The target is a bacterial CGGC domain-containing protein.

Target sequence: MVKVGIIRCQQTEDTCPGTSCFVARDHGAAHFQPLGETSVVGFVSCGGCSGRRAVQRAQLLARKGAEVIMLSTCMVRGSYGGTMTCPYIGPMREAIERVTGLPIVNGTH

Starting nanobody, numbered sequentially along the chain: QVQLVESGGGLVQAGGSLRLSCAASGFTSNPKLMYWYRQAPGKEREWVAAIRTTIDHTEYADSVKGRFTISRDNAKNTVYLQMNSLKPEDTAVYYCYVSGYYDYWGQGTQVTVSA

All structures and effects on binding described here are a prediction model's estimates, plausible but never measured.

## Design 1: Y35V

Y35V is predicted to bind more weakly than the starting nanobody, which remains the running best. Y35, in the binder's CDR1, rests against target P34, a pairing of aromatic ring and proline that is common at interfaces. With valine, the model cannot place the nanobody reliably, so there are no new contacts to show what causes the loss.

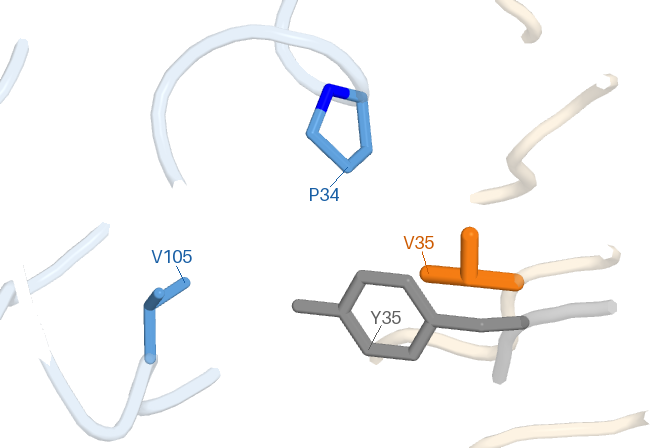
Y35V beside target P34 and V105, with the old side chain in gray, the new one in orange and target residues in blue. The close-ups each come from a single predicted structure, whose polar contacts are dashed; a bond that most other predictions lack is treated as absent in the text.

## Design 2: K32H/Y35V/E59W

K32H/Y35V/E59W is disfavored by the calculation. Binder K32 in CDR1 forms a salt bridge with target E97 and lies along G101 and P103, while binder E59 in CDR2 covers target P34, L35 and G36. Histidine is shorter than lysine and mostly uncharged, and tryptophan is much bulkier than glutamate. The binding geometry becomes uncertain, but Y35V already does that alone, so neither added replacement can be judged.

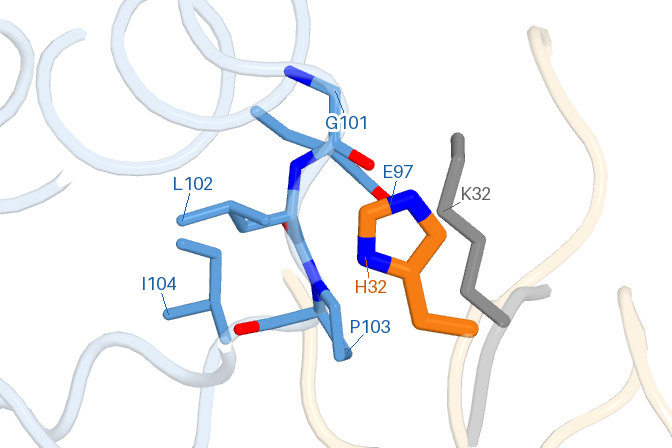
K32H, laid onto the earlier design's pose, near target E97, G101 and P103.

## Design 3: S29Y

The CDR1 replacement S29Y is predicted to be deleterious. Binder S29 only grazes target E97, at the edge of the interface, yet tyrosine here leaves the complex without a dependable model. So faint an original contact does not explain the result.

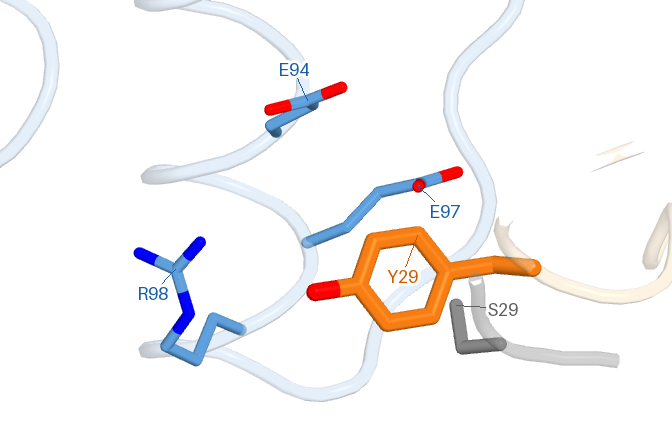
S29Y with target E94, E97 and R98.

## Design 4: A50P/S99L/D103Y

Weaker binding is predicted for A50P/S99L/D103Y. Binder A50 in CDR2 touches target P34. In CDR3, S99 hydrogen bonds to the backbone of target I104 and N106, and both S99 and D103 bond to the N106 side chain. Leucine has no polar group to offer that strand, tyrosine is far larger than aspartate, and proline may distort the binder's own strand. Any of these could explain why no clear pose emerges.

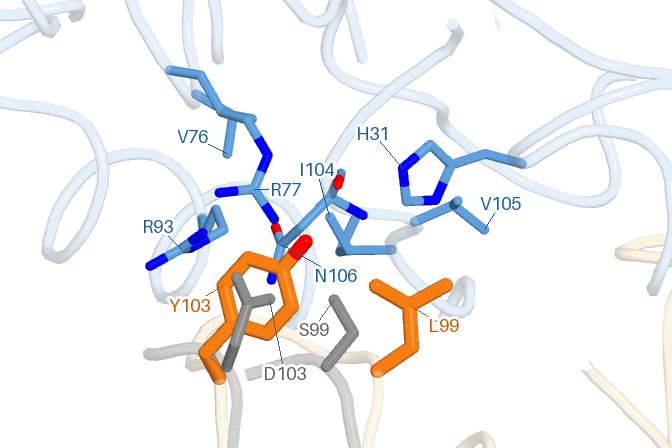
S99L/D103Y, laid onto the earlier design's pose, near target R93, I104, V105 and N106.

## Design 5: L33M/Y97F/S99T

L33M/Y97F/S99T is predicted to be damaging. Binder L33 in CDR1 brushes target L35, P103 and V105, and binder Y97, at the base of CDR3, just reaches target N106. All the replacements are conservative, and threonine keeps the hydroxyl of S99, yet the predicted placement is unreliable. The added methyl group might crowd the target strand, though its effect is not isolated. The starting nanobody is still the running best.

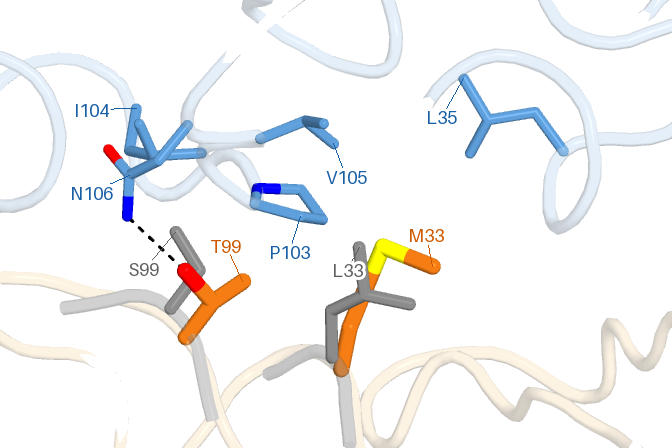
S99T and L33M near target L35 and the stretch from P103 to N106.

## Design 6: S29T/H57K

S29T/H57K is predicted to bind more tightly and becomes the running best. Binder T29 grazes target E97 much as serine did. In CDR2, H57 had light contact with target V2 and L35, whereas K57 has no lasting partner. These contacts do not account for the gain, and both replacements carry forward without either earning separate credit.

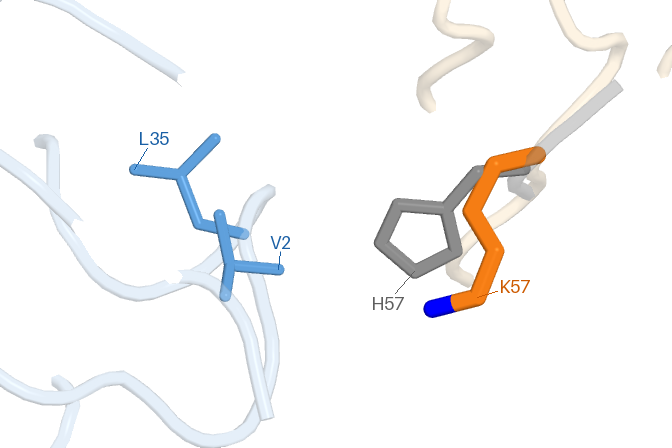
H57K beside target V2 and L35.

## Design 7: K32V/E59K

K32V/E59K is strongly disfavored relative to design 6, and its pose is unresolved. Valine at binder position 32 has neither the charge to pair with target E97 nor the length of the lysine that lay along G101 and P103. E59K reverses the binder's charge next to target P34, L35 and G36. Either change could be responsible.

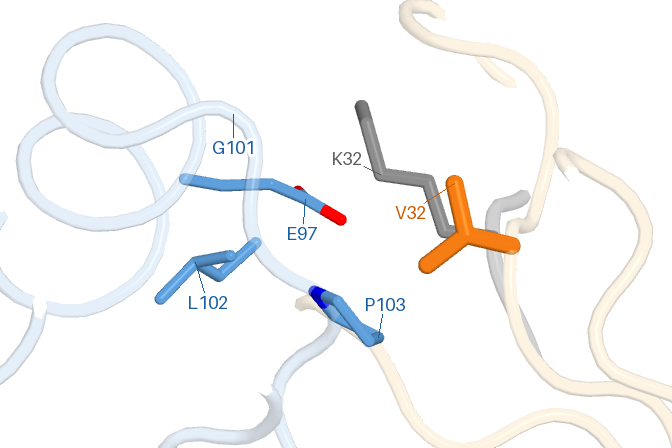
K32V with target E97, G101, L102 and P103.

## Design 8: L33Q/S99G/G100T

L33Q/S99G/G100T is predicted to bind much more weakly. Glutamine brings a polar group to binder position 33, near the hydrophobic target residues L35, P103 and V105. S99G removes the hydroxyl facing target I104 and N106. G100T adds a branched side chain where the CDR3 backbone hydrogen bonds to target R93, and it may restrict a shape that glycine adopts easily. With no trustworthy pose, these explanations remain conjecture.

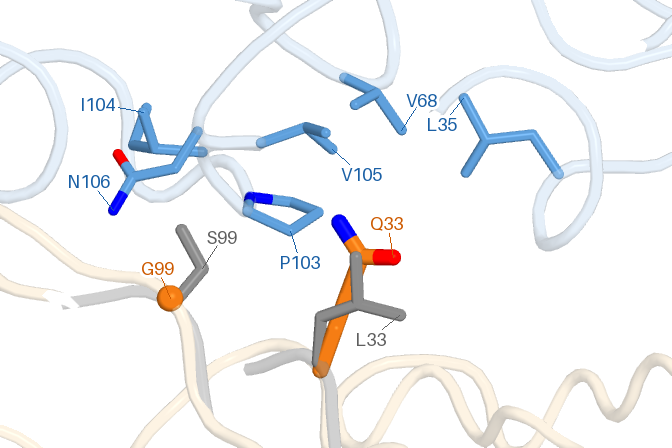
S99G and L33Q, laid onto the earlier design's pose, near target L35, P103, I104 and N106.

## Design 9: L33V/E59S/Y97L

The calculation finds L33V/E59S/Y97L highly deleterious and settles on no clear arrangement. Each binder side chain shrinks. Serine would cover less of target P34, L35 and G36 than E59 does. L33 and Y97 have only marginal target contacts, so any effect of theirs may come through the support they give the binder's loops.

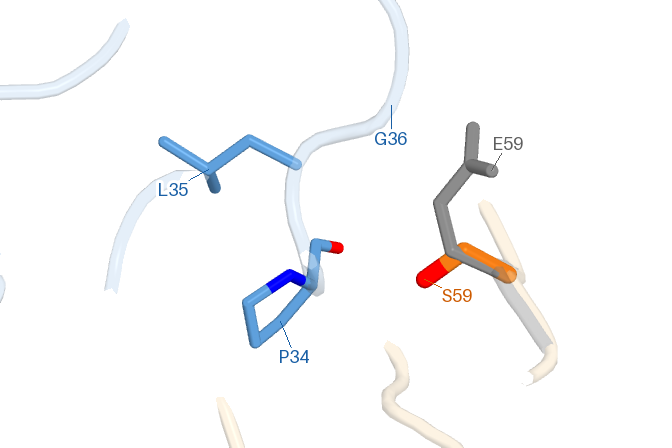
E59S, laid onto the earlier design's pose, beside target P34, L35 and G36.

## Design 10: S99D

S99D alone is predicted to be severely damaging to design 6. The binder's serine hydrogen bonds to target N106 and to the backbone of I104 and N106. Aspartate can accept hydrogen bonds but normally cannot donate them, and it adds a negative charge close to binder D103. That may be a poor fit in these surroundings, although the pose is too uncertain to confirm it.

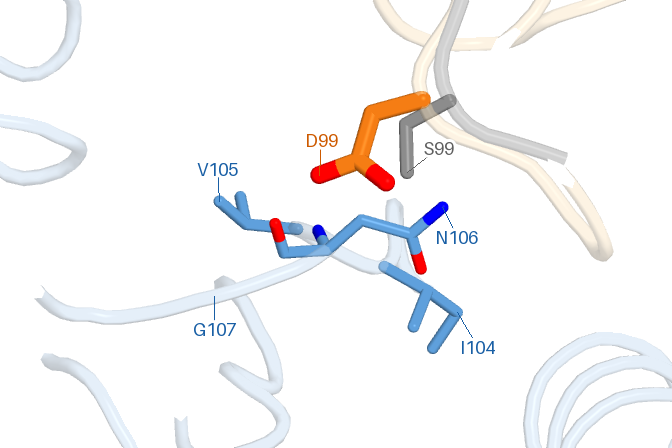
S99D, laid onto the earlier design's pose, along target I104 to G107.

## Design 11: L33A/D103E

Much weaker binding is predicted for L33A/D103E, so design 6 remains the running best. Alanine removes most of the binder side chain near target L35, P103 and V105. Glutamate keeps the charge of binder D103 but extends it by a carbon, which could disturb the hydrogen bond to target N106. The model gives no dependable complex, and the two effects cannot be separated.

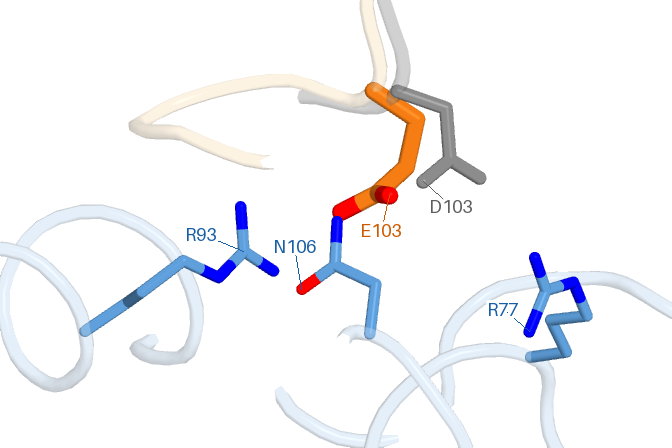
D103E, laid onto the earlier design's pose, with target R77, R93 and N106.

## Design 12: Y35S

Y35S is predicted to be beneficial and joins S29T/H57K in the running best. Binder S35 only skims target P34, where tyrosine lay against it, and binder Y101 loses its contact with target P91. Lost contacts do not explain an improvement, though a small polar residue may let the binder settle differently. The ring is evidently dispensable. The contrast with Y35V could reflect valine's branched, nonpolar shape or the different parent design.

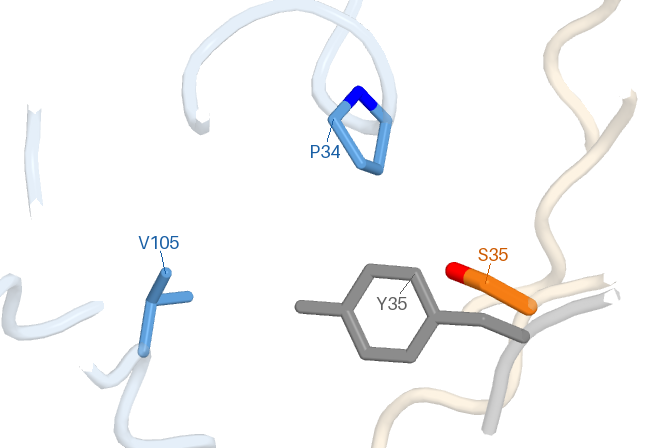
Y35S beside target P34 and V105.

## Design 13: R52I/S99D/D103N

R52I/S99D/D103N is favored over design 12, and all three replacements enter the running best. Binder R52 in CDR2 formed a salt bridge with target E67 in the starting complex, but in design 12 it only brushes V2, E67 and V68. I52 makes a hydrophobic contact with target V2, while binder K57 now also meets V2 and binder I55 meets E67.

In CDR3, D99 gives up the hydrogen bonds to the target's I104 backbone and N106 side chain. It lies against V105 and N106 and keeps its bonds to R93 and the N106 backbone. Binder N103 preserves the hydrogen bond to target N106.

S99D was strongly disfavored in design 10, so its context matters. D103N may make it acceptable by removing a nearby negative charge, but R52I and Y35S also distinguish the two designs.

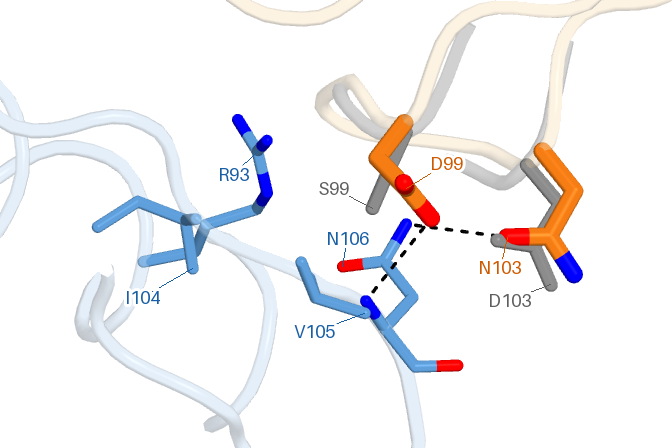
S99D/D103N with target R93, I104, V105 and N106.

## Design 14: I52L/E59I/G100T

I52L/E59I/G100T is predicted to bind far more weakly than design 13, with no well-defined pose. Leucine reshapes the binder's contact with target V2, and isoleucine puts a branched, nonpolar group in place of E59 beside target P34, L35 and G36. Threonine replaces the glycine whose backbone bonds to target R93 and N106. G100T also appears in the large loss of design 8, which casts suspicion on it without isolating it.

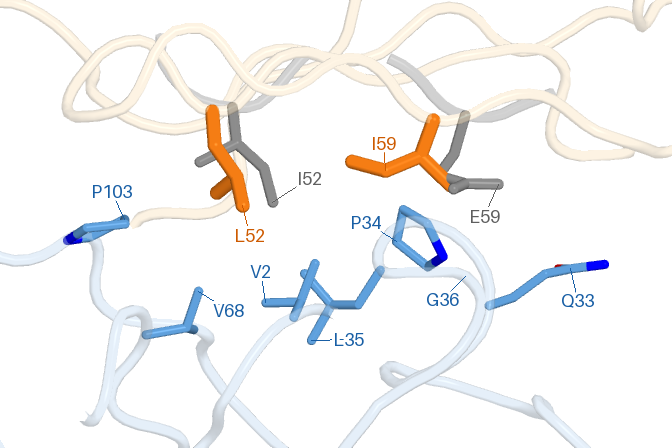
E59I and I52L near target V2, P34, L35 and V68.

## Design 15: T29F

T29F is predicted to be neutral and is not carried forward. In the running best, binder T29 hydrogen bonds to target E97, whereas phenylalanine makes only a glancing contact. That bond therefore seems to contribute little. Since an aromatic ring is tolerated here, bulk alone is an unlikely explanation for the result of S29Y in the starting nanobody.

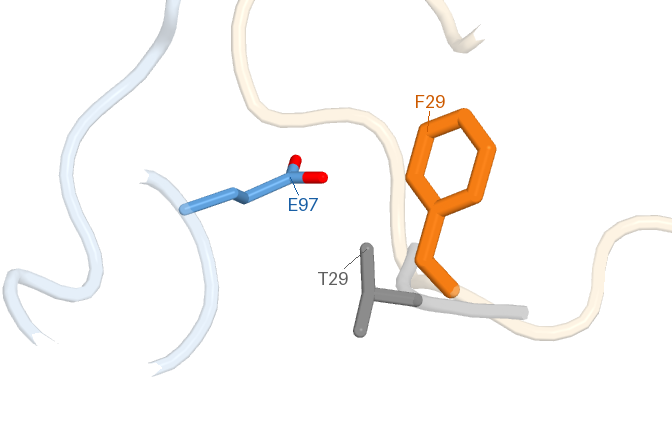
T29F next to target E97.

## Design 16: S35Y/D99S/Y101S

The calculation disfavors S35Y/D99S/Y101S, and design 13 stays the running best. Restored binder Y35 again lies against target P34, and S99 hydrogen bonds to the target's N106 and I104 backbone. In CDR3, Y101 had covered G90 and E94 on a target helix; S101 instead contacts R93, E94 and E97 and hydrogen bonds to E97. Binder T54 gains contact with target P103, but binder G100 loses its backbone bond to target R93.

The new contacts suggest that CDR3 shifts along the helix, with no net benefit. Two earlier replacements are undone at the same time, so the loss cannot be assigned to Y101S.

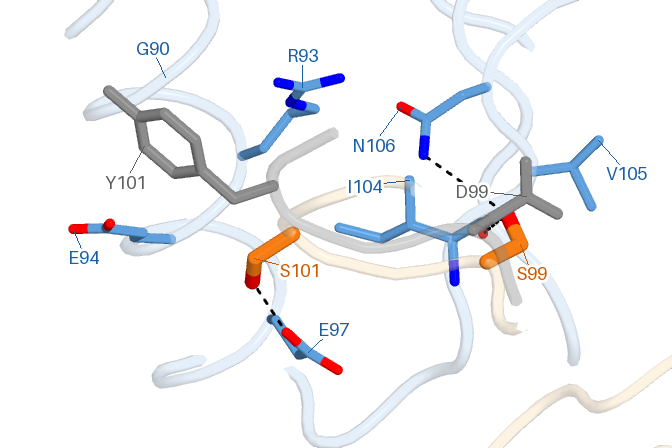
Y101S and D99S with target G90, R93, E94, E97, I104 and N106.

## Design 17: T54S

T54S, in CDR2, is predicted to be tolerated, with no clear gain, and is not kept. Binder T54 grazes target G101 and P103, and serine retains only the light touch on P103. Binder K32 trades its salt bridge with target E97 and its packing against G101 for a hydrogen bond to the G101 backbone. That particular salt bridge thus appears replaceable.

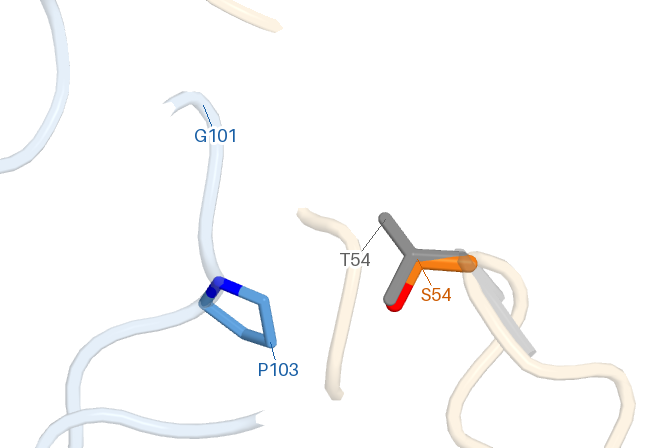
T54S near target G101 and P103.

## The final design

Design 13 is the best overall, carrying S29T/Y35S/R52I/H57K/S99D/D103N. It is predicted to bind much more tightly than the starting nanobody, and its interface is modelled with confidence.

Final sequence: QVQLVESGGGLVQAGGSLRLSCAASGFTTNPKLMSWYRQAPGKEREWVAAIITTIDKTEYADSVKGRFTISRDNAKNTVYLQMNSLKPEDTAVYYCYVDGYYNYWGQGTQVTVSA

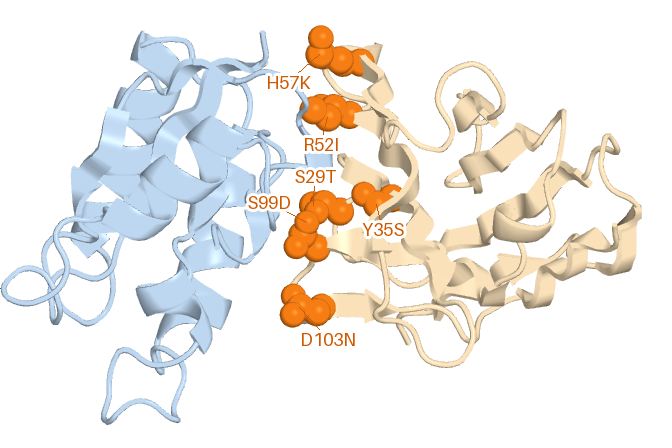
The whole final complex, with the target in pale blue, the binder in pale orange and the side chains that differ from the start as orange spheres.

## What this target wants from a binder

The predictions favor a CDR3 that hydrogen bonds to target R93 and N106 and lies against V105. The best design does this with D99, G100 and a neutral amide at binder position 103, while the ring of Y101 covers target G90 and E94.

Around target Q33 to G36, they favor keeping binder framework residue W47, a small A50 and E59, with a small polar serine at position 35. Target V2 is met by hydrophobic I52 and by K57, and target E67 by I55. The long, positive K32 can reach either target E97 or the G101 backbone. Binder positions 29 and 54 accept some variation.

The calculations argue against valine at binder position 35 and tyrosine at 29, at least in the starting nanobody, and against introducing D99 without its accompanying replacements. Every design that alters binder K32, L33, A50, E59, Y97 or G100 is also disfavored, though always with other changes present, so keeping these is prudent rather than shown to be necessary. Added contacts alone are a poor guide to predicted binding on this surface.